# A nanobody against proline dehydrogenase

The target is proline dehydrogenase from an unclassified Streptomyces, possibly a single domain of it: MNLTTTAAICSSTGVLAAAVVTLRHNRRVFAWNRRNRLTDDAAKDLDDVDRYLKDVHELLCRFAQKPSTAADLGPLRTLRHVIEGYAGRPGVLRTELQDIVARCDAYLGTALKSPVSGPRSDLMVAAMEQEQARTRLAASVSGAQQRVRTLRRP

The starting nanobody, numbered sequentially rather than by an antibody scheme: QVQLQESGGGLVQPGGSLRLSCAASGRTSSTYLMGWFRQAPGKGREFVASIRWSDGSTDYTDSVKGRFTISRDNAKNTMYLQMNNLKPEDTATYYCARAELFLLLGNPEFVDHWGQGTQVTVSS

Predicted complex (target, then binder):
């Protein structure tokens, strides 16, 4: 604790010097508090993104076991919108999250375009396109997860 | 069908400790989260803590960080909440909750399964 008091000394020179020191100290504390709040907000965003990337990863592992239908994809659609919200914020992961949103849209599109019935060759092509889109999305998620781990290293 | 059974609530003095347990029965999956919510009289359910079953990662609301610890026992399919340095503000009914994704656990409306609740009362 500094020993300067706001009212300690009755000389006009000493009062002005104490006030200047107090004002400079208060400006430094305010700037430090503001900088640390911004750092705390960025760390919370990284924590949120990390958790949602794990959700996407776990969904994609589930989807790898069988071809997905549009009905299976509701949770991924919701995660896509949440991740898009973070991709719009200033941050070091903007490009990675934008890529994930685009690849989510591509994967979701494979289910909307897939024929429900028809020639076996058409069904097989649709399943292959869906798996390709899933694999590309999985790679983007893995890359973003690696970036999060690097950014959170002490 | 998943069923959740809480235990370990009670009356304790400020500064005291309690350990809550939540045993899950029925079908299980390695890709889910469990957590604790609490509800004080006249308020909505608020998130307290969660644990991801697949990797054991944890999350806490700010007001309990450093005082509460969530943990799991995979063999017993049971989640625990160790509550230390309890305060009167911690008085609430505590609910065990399960969701398949963190997204769903973060909003009580989307929780898949709730326990029946256990009362924690912190008073002198």

All structures and binding effects here are computed estimates, untested by experiment.

## The salt bridges and CDR3

The first design mutates D to Y at position 59 and E to I at position 100, replacing acids that form salt bridges with target R51 and R62, respectively. With these mutations, the complex is predicted to be far less stable. No reliable pose emerges, plausibly because both arginines lose their charge partners.

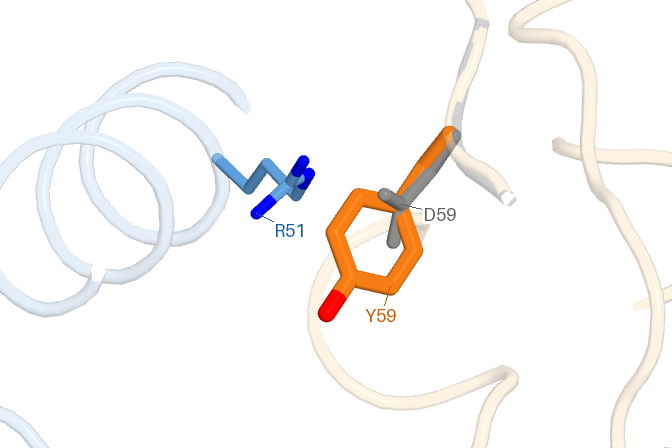
D to Y at position 59 is overlaid on the template's pose near target R51, with the old side chain gray, the new one orange and the target blue. These views use one predicted model apiece and draw its polar contacts as dashes; the discussion ignores those that don't recur across predictions.

Next come L to F at position 33 and F to Y at position 102. L33 grazes target D55, while F102 rests against target R51 and hydrogen-bonds through its backbone to target D55. The pair sharply impairs predicted binding. The model cannot place the binder with confidence, and either mutation could be responsible.

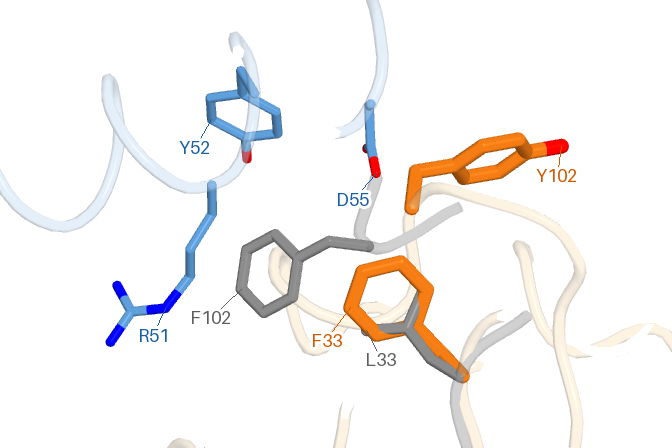
F to Y at position 102 and L to F at position 33 are overlaid on the template's pose near target R51, Y52 and D55.

Consider L to I at position 103 with F to M at position 110. L103 nestles against target Y52, T78 and L79, with a backbone hydrogen bond to target D55; F110 makes no lasting contact. The prediction is an improvement, and this design becomes the template. I103 keeps those contacts and adds target V82, binder L101 reaches target P75, and M110 stays off the target. Fuller hydrophobic packing may explain the gain, though neither mutation is tested alone.

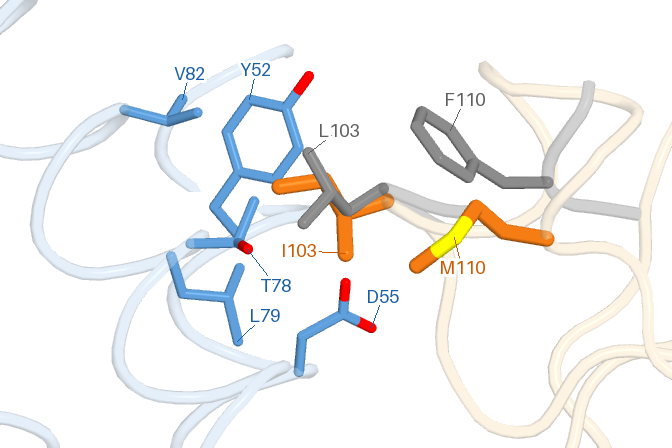
L to I at position 103 and F to M at position 110 are shown with target Y52, D55, T78, L79 and V82.

The next design takes E to A at position 100 and I back to L at position 103, altering the partner of target R62 and the contact with target V82. The modeled complex is much less stable and has no dependable pose. Since leucine is tolerated in the starting binder, the missing acid is the likelier cause.

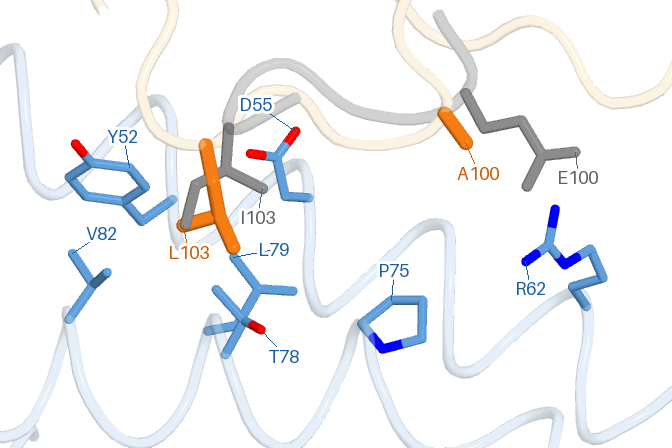
I to L at position 103 and E to A at position 100 are shown with target residues including Y52, R62 and V82.

D to E at position 59 lengthens the partner of target R51, while I to V at position 103 shortens the side chain touching target V82. Together they impair predicted binding. E59 keeps the salt bridge, but V103 no longer reaches V82. Binder S57 also loses a hydrogen bond to target K54, and a new bridge from binder D62 to target K44 apparently fails to compensate.

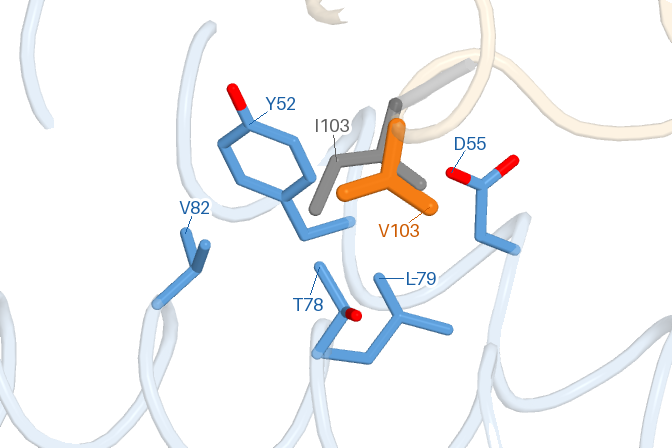
I to V at position 103 is shown with target Y52, D55, T78, L79 and V82.

## The polar contacts around target E58

S to G at position 54 removes a hydroxyl that hydrogen-bonds to target E58, and E to D at position 100 shortens the acid paired with target R62. The computed result is a large regression, with no trustworthy pose. Charge alone may not suffice at 100 if reach is lost, although the missing hydroxyl could also explain this.

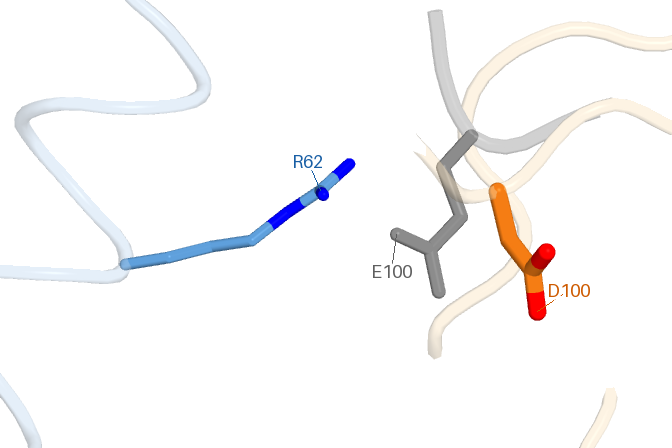
E to D at position 100 is overlaid on the template's pose beside target R62.

Now S to A at position 54 accompanies D to E at position 59, changing the partners of target E58 and R51. The complex is expected to be far less stable. E59 again holds its salt bridge, whereas A54 makes no persistent contact. This points to the serine's hydrogen bond, though E59 may carry its own cost.

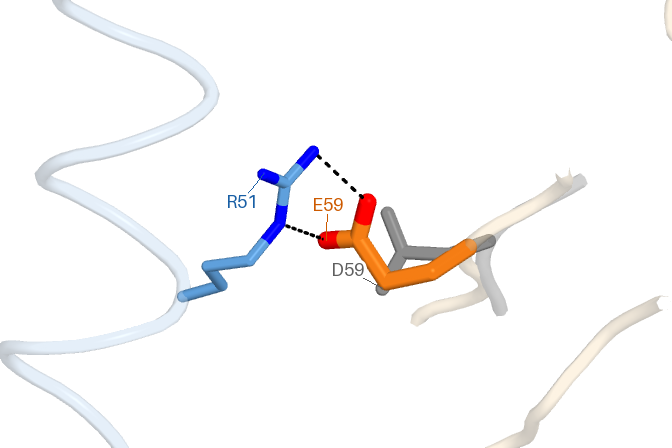
D to E at position 59 is shown beside target R51.

## The surface around target R51 and Y52

Another design combines S to F at position 29, which has no regular target contact, with F to Y at position 102, whose ring lies against target R51. Predicted binding improves, making this the template. The pose shifts: Y102 now touches target Y52 as well as R51, and binder T58 gains a backbone hydrogen bond to R51. F29 stays clear of the target, so the tyrosine is the likelier contributor, its hydroxyl perhaps suiting this partly polar surface. That casts suspicion on F33 in the second design.

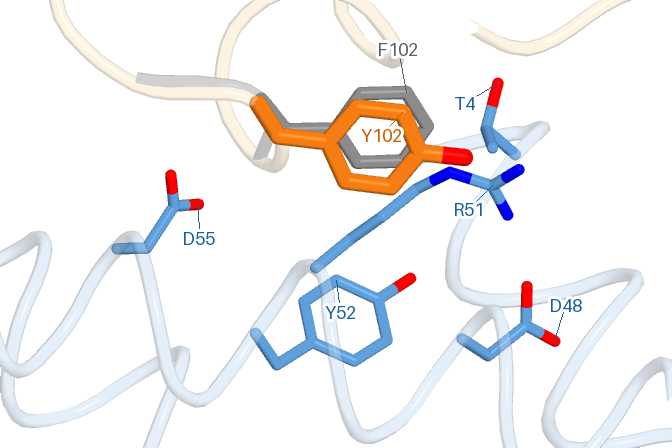
F to Y at position 102 is shown near target D48, R51, Y52 and D55, with the old binder overlaid on the new pose.

L to F at position 33 and S to G at position 54 change the residues that brush target D55 and bond to target E58. The prediction falls far below the template, and the pose is uncertain. Crowding at 33 and a lost hydrogen bond at 54 are both plausible.

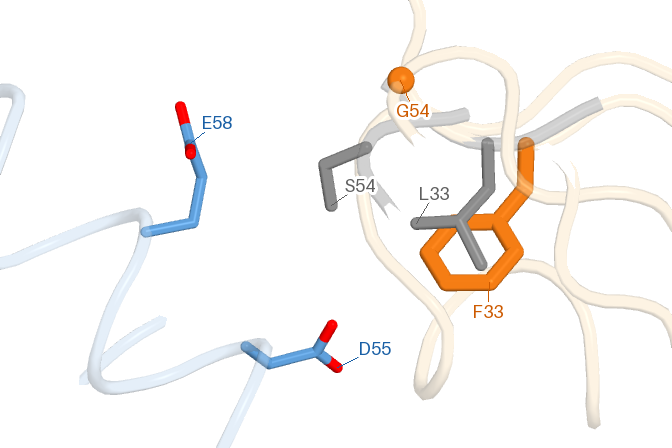
L to F at position 33 and S to G at position 54 are shown with target D55 and E58.

Take Y back to F at position 102, against target R51 and Y52, with G to S at position 106, which has no stable contact. The modeled complex is much less stable. The pose moves, and both the Y52 contact and binder T58's bond to R51 disappear. This supports a role for the tyrosine hydroxyl, although S106, still off the target, might also strain the loop.

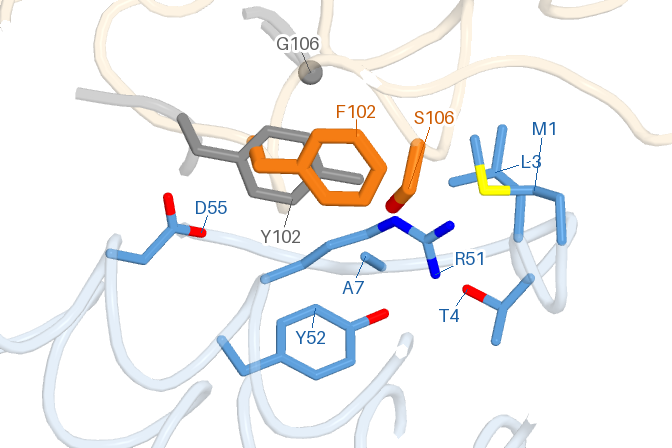
Y to F at position 102 and G to S at position 106 are shown with target residues including R51, Y52 and D55.

S to N at position 57 alters the hydrogen-bond partner of target K54, and D to L at position 59 removes the acid facing target R51. Predicted binding suffers greatly, and no convincing pose is found. As with tyrosine, an uncharged residue at 59 probably serves the arginine poorly, though N57 may share the blame.

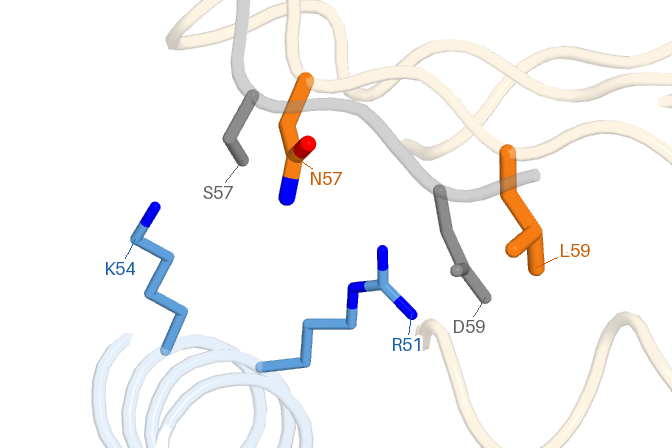
D to L at position 59 and S to N at position 57 are shown with target R51 and K54.

## The CDR3 tip

L to I at position 101 changes a residue lying against target D55, L59 and P75, while Y to W at position 102 enlarges the ring on target R51 and Y52. The result is a steep predicted regression without a reliable pose. Branching near the backbone or the bulkier ring may spoil the loop's fit.

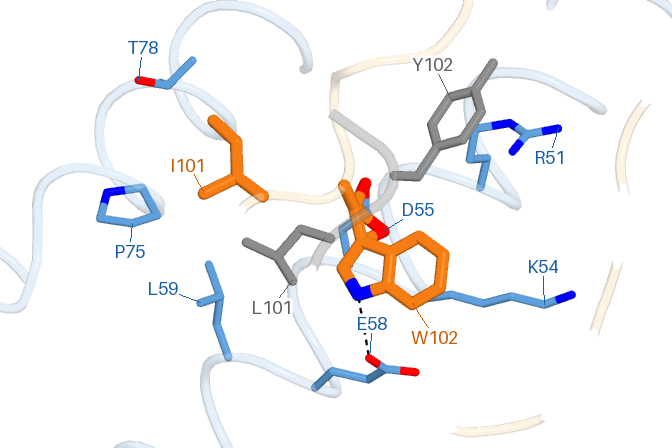
Y to W at position 102 and L to I at position 101 are shown with target residues including R51, D55, L59 and P75.

Next are I to L at position 103, which touches target Y52, T78, L79 and V82, and L to F at position 104, which has no sustained contact. The complex is predicted to be more stable, and this design becomes the template. L103 gives up V82 and binder L101 leaves target P75, but F104 now packs against that proline. Aromatic rings stack well on proline, which may outweigh the losses. Reaching V82 appears dispensable.

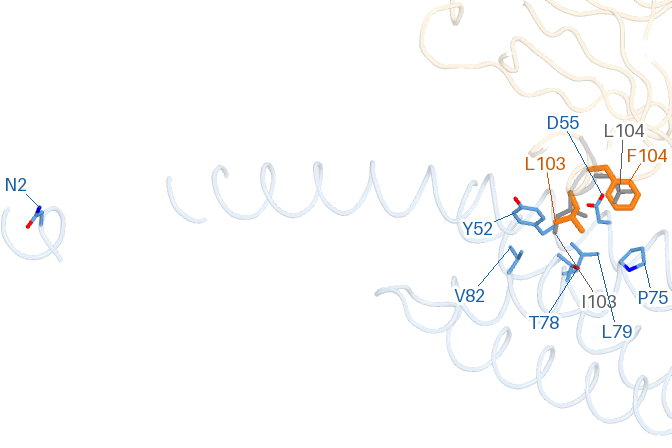
I to L at position 103 and L to F at position 104 are shown with target residues including Y52, P75, L79 and V82.

L to I at position 33, at the edge of target D55, comes with Y to F at position 102, on target R51 and Y52. The pair weakens predicted binding. I33 loses its slight contact, and F102 again comes without the Y52 contact or binder T58's bond to R51. The repetition strengthens the case for tyrosine.

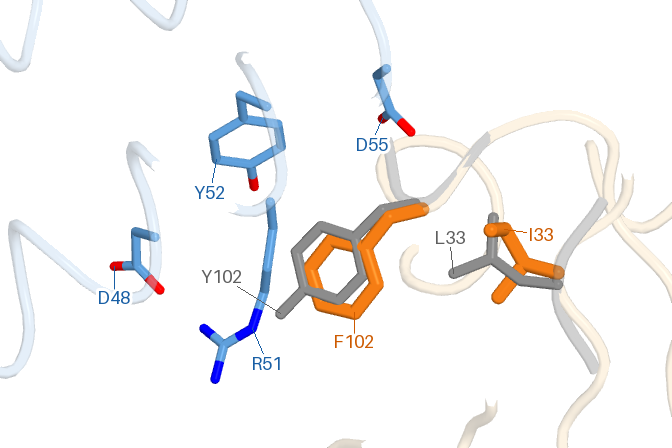
Y to F at position 102 and L to I at position 33 are shown with target D48, R51, Y52 and D55.

Y to D at position 102 removes the ring from target R51 and Y52, and L to M at position 103 changes the residue against target Y52, T78 and L79. The prediction is a large regression, with the pose unresolved. Aspartate offers little packing surface and may be repelled by target D55; methionine's part is unclear.

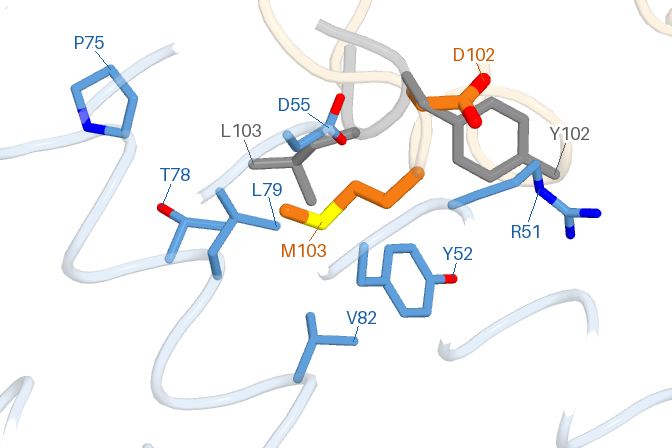
L to M at position 103 and Y to D at position 102 are shown with target residues including R51, Y52, D55 and L79.

L to K at position 101 puts a charge where leucine meets target D55 and L59, and Y to W at position 102 again enlarges the ring on target R51 and Y52. The modeled complex is far less stable and lacks a credible pose. Lysine may sit badly against hydrophobic L59, or tryptophan may be too large.

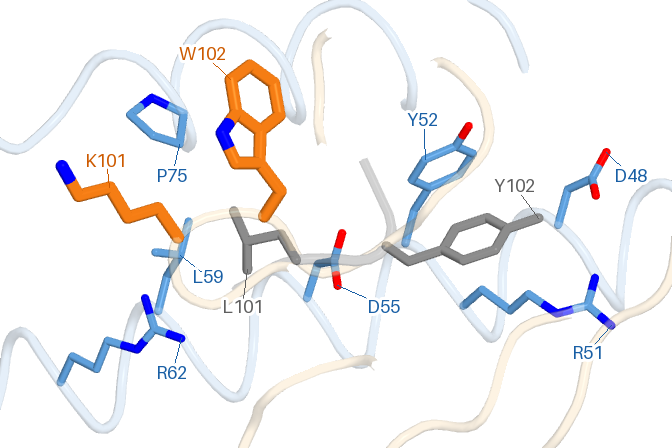
Y to W at position 102 and L to K at position 101 are overlaid on the template's pose near target residues including R51, Y52, D55 and L59.

## The whole interface

The best design carries F29, Y102, F104 and M110, with position 103 back at leucine, and is predicted to bind far better than the start: QVQLQESGGGLVQPGGSLRLSCAASGRTFSTYLMGWFRQAPGKGREFVASIRWSDGSTDYTDSVKGRFTISRDNAKNTMYLQMNNLKPEDTATYYCARAELYLFLGNPEMVDHWGQGTQVTVSS

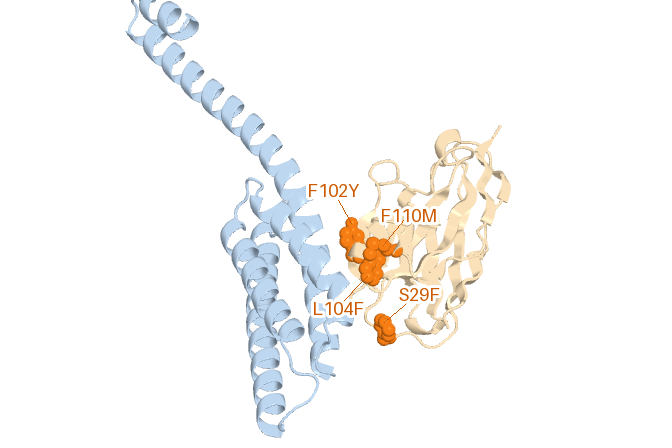
The final complex shows the target in pale blue, the binder in pale orange and the side chains that differ from the start as orange spheres.

The predictions favor a binder that matches the charges on the target's helical surface. Binder D59 and E100 supply acids for target R51 and R62, and binder S54 and S57 supply hydroxyls for target E58 and K54. Two binder residues never mutated here also form salt bridges: R52 with target D55 and E58, and D55 with target K54.

At the CDR3 tip, the models favor leucine at 101 against target L59, tyrosine at 102 against target R51 and Y52, leucine or isoleucine at 103 against target Y52, T78 and L79, and phenylalanine at 104 on target P75. The backbone at 102 and 103 hydrogen-bonds to target D55.

They disfavor changing either acid at 59 or 100, removing the hydroxyl at 54, adding bulk at 33, and replacing Y102 with phenylalanine, tryptophan or aspartate. Because every design pairs two mutations, these individual preferences remain inferences.